Side-chain recognition between a minibinder and a nitroreductase

The target, a nitroreductase from Eubacteriales: MEFTKCVSGRRSIRIYKKNTVDREILEKIVATAIFSPSWKNCQAIRYTVIDNLDLKNQIADQCILGFAPNQNVIKSAPVLVIQTIIASRSGFERDGSYSTVKGDGWEMFDAGISAQTFCLSAYNEGLGTLIMGLFDESRLIELVNIPEGQKVISLIALGYPDETPTMPKRKDVSQILTFV

The starting binder, a helical miniprotein of 94 residues: GKREETKKILEESAAFIKSAAKEIEQEVKEEKDPEKKELYKAYYEIFASKKFAKFLLADIEKALEKGDDKKALKLAKDKFNLLEAAYKQQKSLQ

Predicted complex (target, then binder):
């Protein structure tokens, strides 16, 4: 897919077809997300794929605060992806001190770059995604056995879209860009 | 100690849940935009549903039963912060 088409065409998708997603496609998506830059190339982002229906439904029932819109998305999408980061690498010195005044904020920065690369790569494969940030992290870590020392950054629903959302209103370049 | 702090946070959580549920329920009734109204109902259920309270307590009680007071306190703080985050998200829709 042409790059500009990919960036402008990607949408948050909440309604998915029931079709399964081949694991080889998921590997291809992650292979692309690997090219995301990170703080001093620390490469601390990790992806855990949940394509097991029973476990995915347990996550929706136990980790989503009973928030029905996101529970329904997780249950209906064929895949849920858990984005984590190995803690205390991005934005940190070897002695554990912060490298800058932004503290551990660089972890969220790295995660954002990787998540967008992931979502664009998924869209290039004909898939839709939804990034979700409201979840019970501690319950999720225990239920899925996320390795100690990792933080859960986001959940990403993934599947073939069964909707065509309209493009949300975008700001003009002049609202974001300033020449000095 | 840590057990007393944990119990206090649980009491504060229960009070916050009740207050948030009452407030959001009234905002559901007052909201005229059907799409926002449905979203407010979904947030209302976070605070009104016994399922979230069950999972909140179960993890904390399990830690206390193992004598892991440090973990119990951390869980209590983290889950209270999660309640606050959900509340703030609903307020941001207004």
């Amino acid at each position: 897919m042409e790059f500009t088409k990919c960036v402008s065409g990607r949408r948050s998708i909440r309604i998915y077809k029931k079709n399964t997603v081949d694991r080889e496609i998921l590997e291809k998506i992650v292979a692309t997300a690997i090219f995301s830059p990170s703080w001093k190339n620390c490469q601390a982002i990790r992806y855990t794929v949940i394509d097991n229906l029973d476990l995915k439904n347990q996550i929706a029932d136990q980790c989503i605060l009973g928030f029905a819109p996101n529970q329904n998305v997780i249950k209906s999408a064929p895949v849920l992806v858990i984005q984590t980061i190995i803690a205390s690498r991005s934005g940190f010195e070897r002695d554990g001190s912060y490298s800058t005044v932004k503290g551990d904020g660089w972890e969220m920065f790295d995660a954002g770059i990787s998540a967008q690369t992931f979502c664009l790569s998924a869209y290039n494969e004909g898939l839709g995604t939804l990034i979700m940030g409201l979840f019970d992290e501690s319950r999720l870590i225990e239920l899925v056995n996320i390795p100690e020392g990792q933080k859960v950054i986001s959940l990403i629903a993934l599947g073939y879209p069964d909707e065509t959302p309209t493009m949300p209103k975008r700001k003009d370049v002049s609202q974001i860009l300033t020449f000095v | 100690g840590k057990r007393e702090e944990t119990k206090k946070i649980l009491e504060e959580s229960a009070a916050f849940i009740k207050s948030a549920a009452k407030e959001i329920e009234q905002e559901v009734k007052e909201e005229k935009d059907p799409e926002k109204k449905e979203l407010y109902k979904a947030y209302y259920e976070i605070f009104a549903s016994k399922k979230f309270a069950k999972f909140l307590l179960a993890d904390i009680e399990k830690a206390l039963e193992k004598g892991d007071d440090k973990k119990a306190l951390k869980l209590a703080k983290d889950k209270f912060n999660l309640l606050e985050a959900a509340y703030k998200q609903q307020k941001s829709l207004q």

The site on the target combines loop residues L65, F67, L134, F135 and D136, most of them hydrophobic, with helical residues D61, Q62, P69, S138, R139 and E142, most of them polar. The binder's second helix covers target F67, its third runs past Q62 and R139, and its fourth lies against L134 to D136. All structures and outcomes here come from computation, and none is measured in an assay. Each mutant is made from, and compared with, the best design so far, called the current lead.

The first mutation, F55I, replaces a ring in the binder's third helix that rests against target Q62. The substitution is predicted to enhance affinity, and the mutant becomes the current lead. I55 still meets Q62, and binder F52 gains contact with target G66. The smaller side chain may let the helix settle more closely.

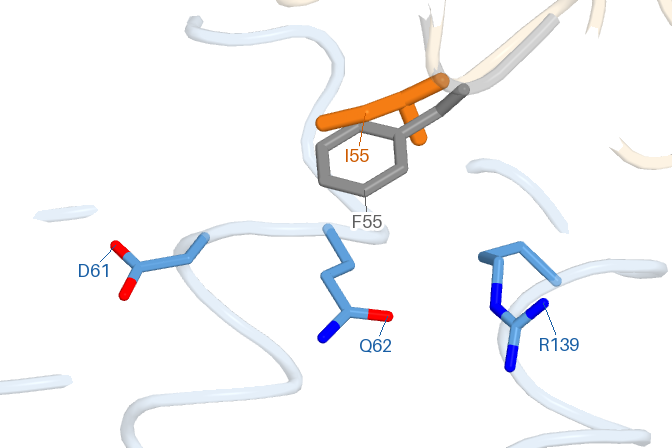
F55I beside target D61, Q62 and R139, with the old side chain in gray, the new one in orange and target residues in blue. These views use one predicted model apiece and draw its polar contacts as dashes; some don't hold up in repeat predictions, and the text doesn't count them.

I60V shortens a third-helix residue that has no persistent contact with the target. Modeling suggests that the binder loses affinity, so I60 stays. Valine makes no lasting contact either, but packing is lost between binder I55 and target Q62 and between binder K79 and target D136. I60 may support the interface indirectly, through the binder's fold.

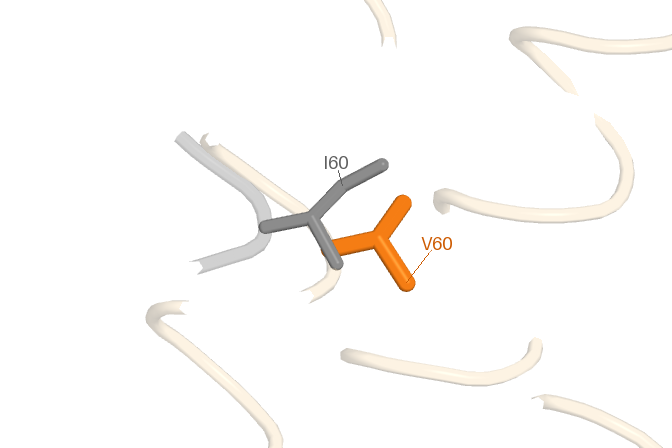
I60V, with no target residue near enough to be drawn.

A42Y puts a large ring in the second helix, where alanine fits against target F67 and P69. The mutant's affinity is estimated to be far lower than that of the current lead. No reliable bound arrangement emerges, so the tyrosine's contacts are unknown. The space probably admits little more than a methyl group.

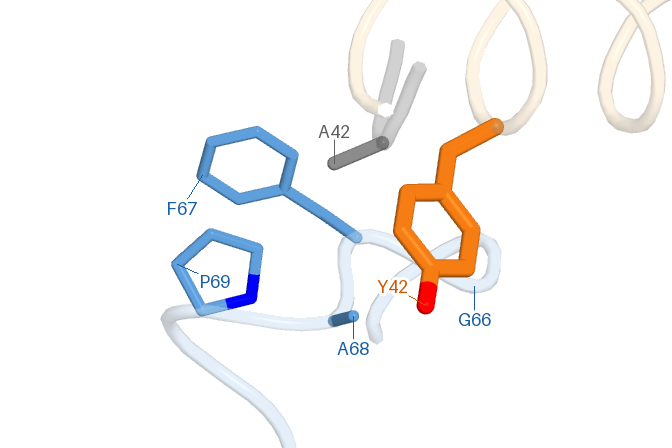
A42Y with target G66, F67, A68 and P69.

Y43R exchanges the neighboring tyrosine, which also leans on target F67, for arginine. The substitution greatly reduces predicted affinity. The binder cannot be placed with confidence; a flexible, charged side chain is presumably a poor replacement for a ring beside this hydrophobic residue.

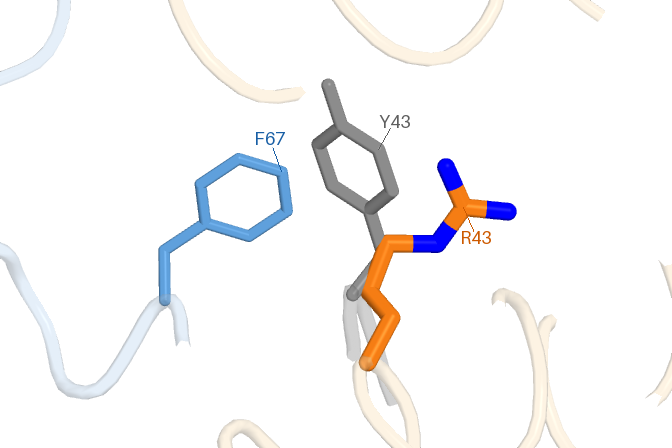
Y43R, laid onto the earlier design's pose, beside target F67.

A85F enlarges a fourth-helix alanine that only grazes target L134. In the model, the binder loses affinity. F85 does press against L134, but binder A86 gives up its own contact with that residue. The ring may hold the helix away from the surface, gaining one contact at the expense of another.

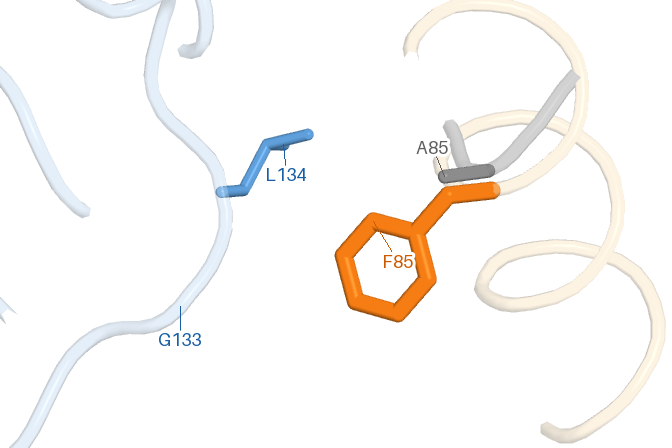
A85F next to target G133 and L134.

L82K introduces a charge where a fourth-helix leucine nestles among target L65, F135 and D136. Estimated affinity falls far below that of the current lead, and the complex has no dependable geometry. Although lysine could in principle pair with D136, burying its charge beside L65 and F135 probably costs too much.

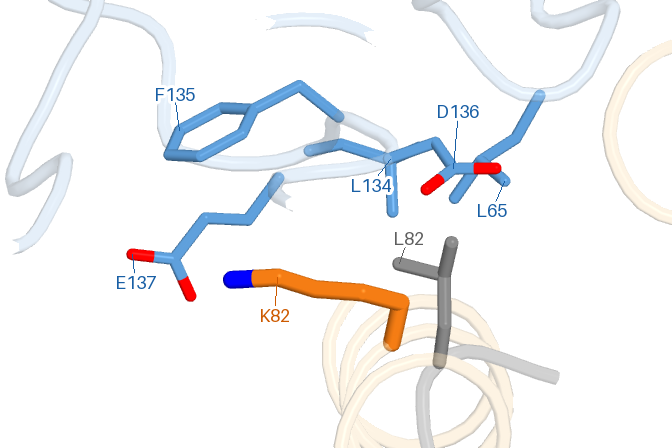
L82K among target L65, L134, F135, D136 and E137.

A85L places a branched aliphatic group at the binder alanine that skims target L134. The substitution is predicted to reduce affinity sharply. L85 finds no stable partner, and binder A86 again parts from L134. Since both larger residues disrupt the same contact, this part of the helix seems to need a close approach.

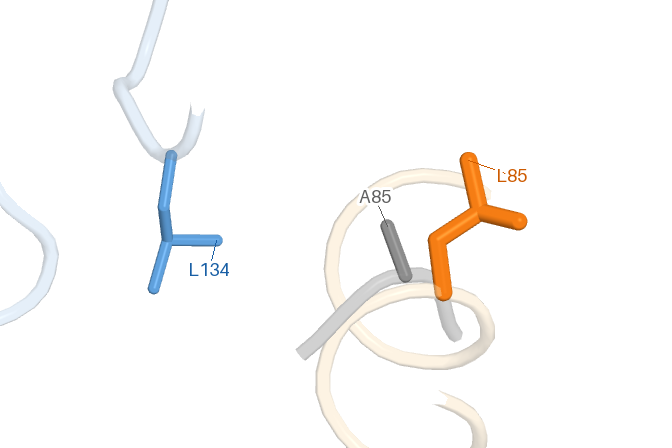
A85L beside target L134.

K79H alters a fourth-helix lysine that lies along target D136, forms a salt bridge with it and hydrogen bonds to target S138. Modeling suggests a large loss of affinity. H79 makes no sustained target contact. Binder D78 picks up a hydrogen bond to S138, while binder I55 leaves target Q62 and binder D59 moves away from the like charge of D136. Histidine, shorter and mostly uncharged, probably cannot replace the ion pair.

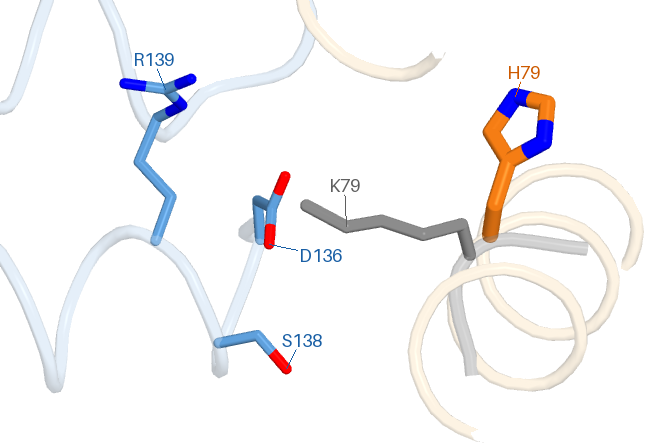
K79H with target D136, S138 and R139.

L82Q puts a neutral amide in place of the binder leucine that contacts target L65, F135 and D136. This mutant's affinity is estimated to be much lower than the current lead's. Q82 merely brushes those residues and E137. Binder Y43 reaches target L134, but the losses include binder I55 against target Q62 and a salt bridge from binder K62 to target E142. Even uncharged polarity appears unsuited to this largely hydrophobic spot.

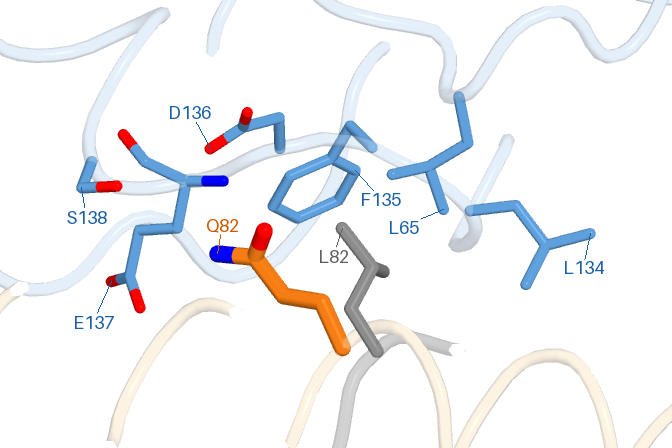
L82Q with target L65 and the stretch from L134 to S138.

F52A removes a third-helix ring that lies against target L65 and G66. The substitution enhances predicted affinity and joins F55I in the current lead. A52 touches the same residues only lightly, and the salt bridge from binder K62 to target E142 disappears, so the contacts do not explain the gain. Relief of crowding is one possibility.

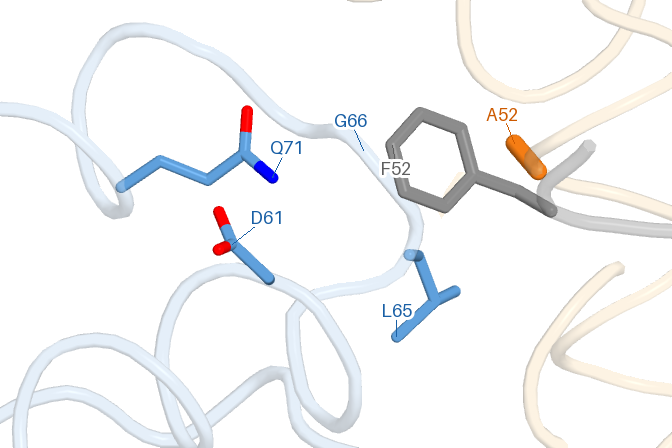
F52A near target D61, L65, G66 and Q71.

L82F makes the binder leucine aromatic; in the current lead, that leucine touches target L65, L134, F135 and D136. Modeling indicates that the binder loses much of its affinity. F82 keeps the hydrophobic partners but not D136, and binder I55 separates from target Q62. Hydrophobicity alone seems insufficient, perhaps because the rigid ring shifts the binder.

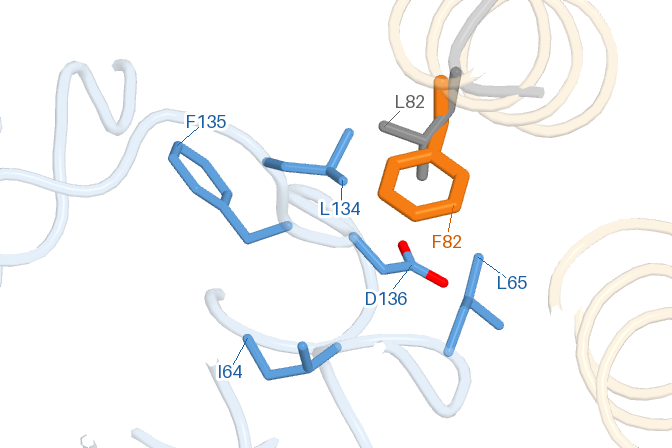
L82F among target I64, L65, L134, F135 and D136.

L82Y replaces the same leucine, with the same target neighbors, by a ring bearing a hydroxyl. Affinity is estimated to be far below that of the current lead. Y82 meets target L65, D136 and E137 and hydrogen bonds to the backbone of S138, but no longer sits on L134 or F135. Binder I55 again loses target Q62. The new bond apparently cannot offset the poor fit of a ring.

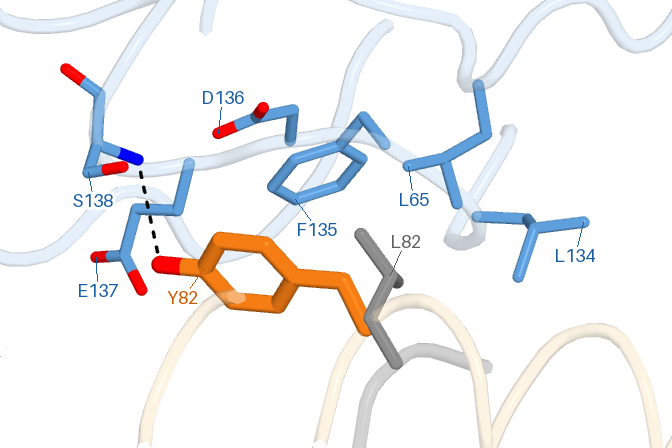
L82Y alongside target L65 and residues L134 through S138.

L56Q changes a third-helix leucine that rests on target D136. The substitution is predicted to reduce affinity greatly. Q56 makes only glancing contact with target L65 and D136, and binder K79 loses its packing against D136. Leucine may supply a nonpolar surface that helps hold the aspartate and lysine together.

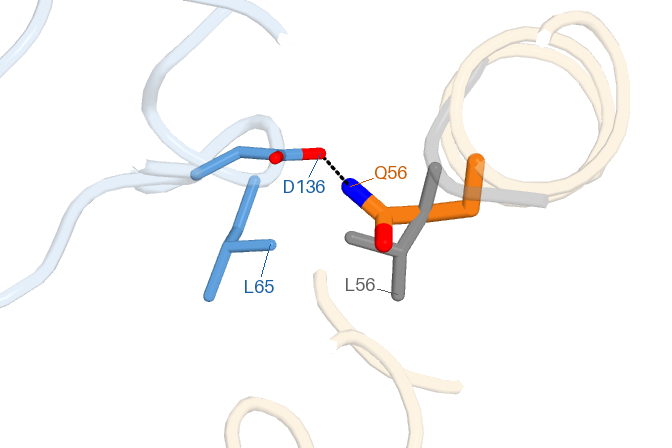
L56Q beside target L65 and D136.

E45Q/L57F removes a negative charge from the second helix and adds a ring to the third, at positions without persistent target contact. Modeling suggests that the binder gains affinity, and both mutations pass into the current lead. Neither new residue engages the target steadily, though binder D59 is no longer close to the like-charged target E142. Reduced repulsion or altered packing within the binder could be responsible, and neither mutation can be credited alone.

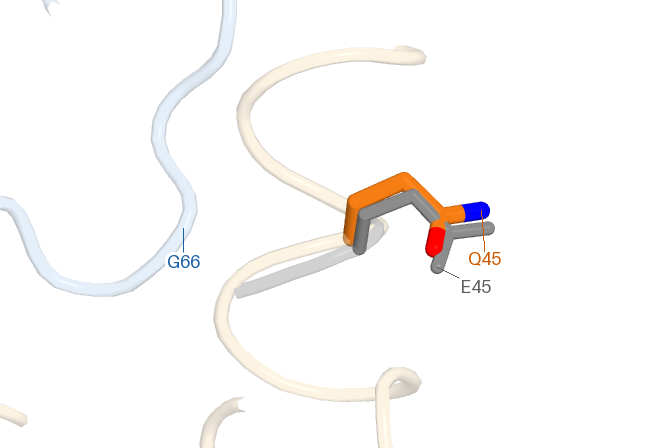
E45Q near target G66.

A42E/I55F changes the binder alanine against target F67 and P69, and restores phenylalanine where binder I55 now contacts target Q62 and makes a backbone hydrogen bond to target R139. The double mutant's estimated affinity is far lower than the current lead's. Both positions keep their packing partners, but the hydrogen bond is gone. A carboxylate on a nonpolar patch and the reversal of an earlier gain may both contribute, in unknown shares.

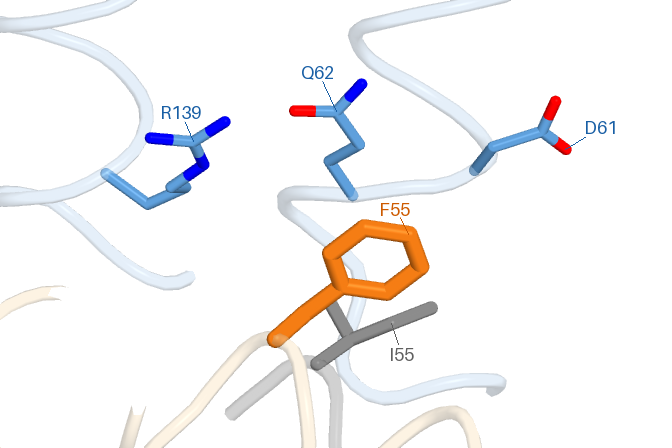
I55F with target D61, Q62 and R139.

A42L enlarges the same alanine, still against target F67 and P69, without adding polarity. The substitution strongly reduces predicted affinity. L42 touches both residues, but binder L39 loses its hold on F67. Taken with the tyrosine mutant, this suggests a size limit that applies even to hydrophobic groups.

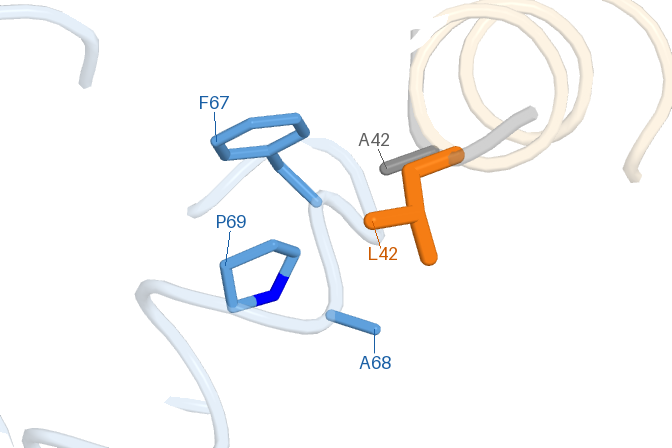
A42L against target F67, A68 and P69.

L82I moves the branch point of the binder leucine, which here contacts target L65, F135 and D136. Modeling suggests that the binder roughly retains its affinity, and the current lead keeps L82. I82 packs against L65 alone, so aliphatic character and size may matter more here than preserving every contact.

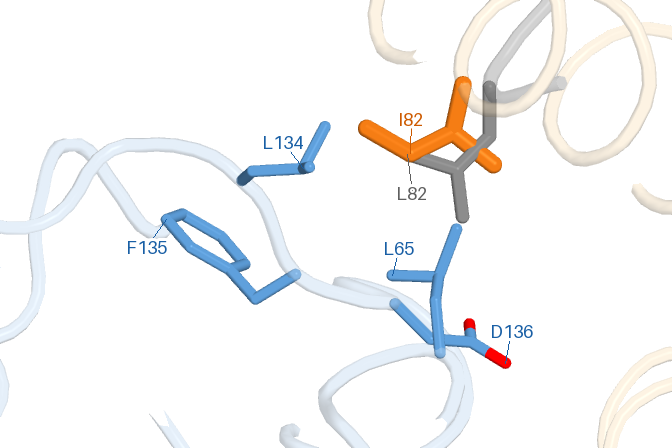
L82I with target L65, L134, F135 and D136.

The best design overall carries E45Q/F52A/F55I/L57F, has a confidently modeled interface, and is predicted to bind far better than the starting binder. Its sequence is: GKREETKKILEESAAFIKSAAKEIEQEVKEEKDPEKKELYKAYYQIFASKKAAKILFADIEKALEKGDDKKALKLAKDKFNLLEAAYKQQKSLQ

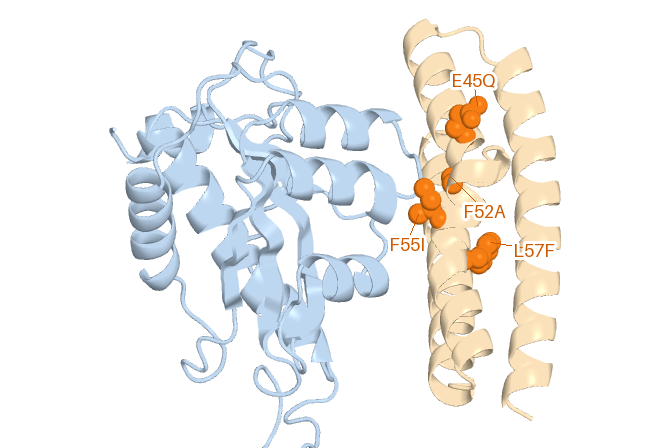
The final complex, with the target in pale blue, the binder in pale orange and the side chains that differ from the start as orange spheres.

For this target, the predictions favor a close nonpolar fit over the hydrophobic loops. Binder L39, A42, Y43 and I46 surround target F67, with alanine preferred at 42 and tyrosine preferred to arginine at 43. Binder position 82, facing target L65, calls for leucine or isoleucine, and alanine at 85 appears to keep binder A86 on target L134. In the third helix, alanine at 52 and isoleucine at 55 fare better than phenylalanine. L56 and I60 are worth keeping, as is the pair Q45 and F57, although of these only L56 steadily touches the target.

At the polar edge, the favored design pairs binder K79 with target D136, where histidine is a poor substitute, and shows a salt bridge from binder K71 to target E142 that no mutant tests. The predictions argue against added bulk at binder positions 42 and 85, an amide at 56, and charged, polar or aromatic side chains at 82, even where the replacement makes a new contact of its own.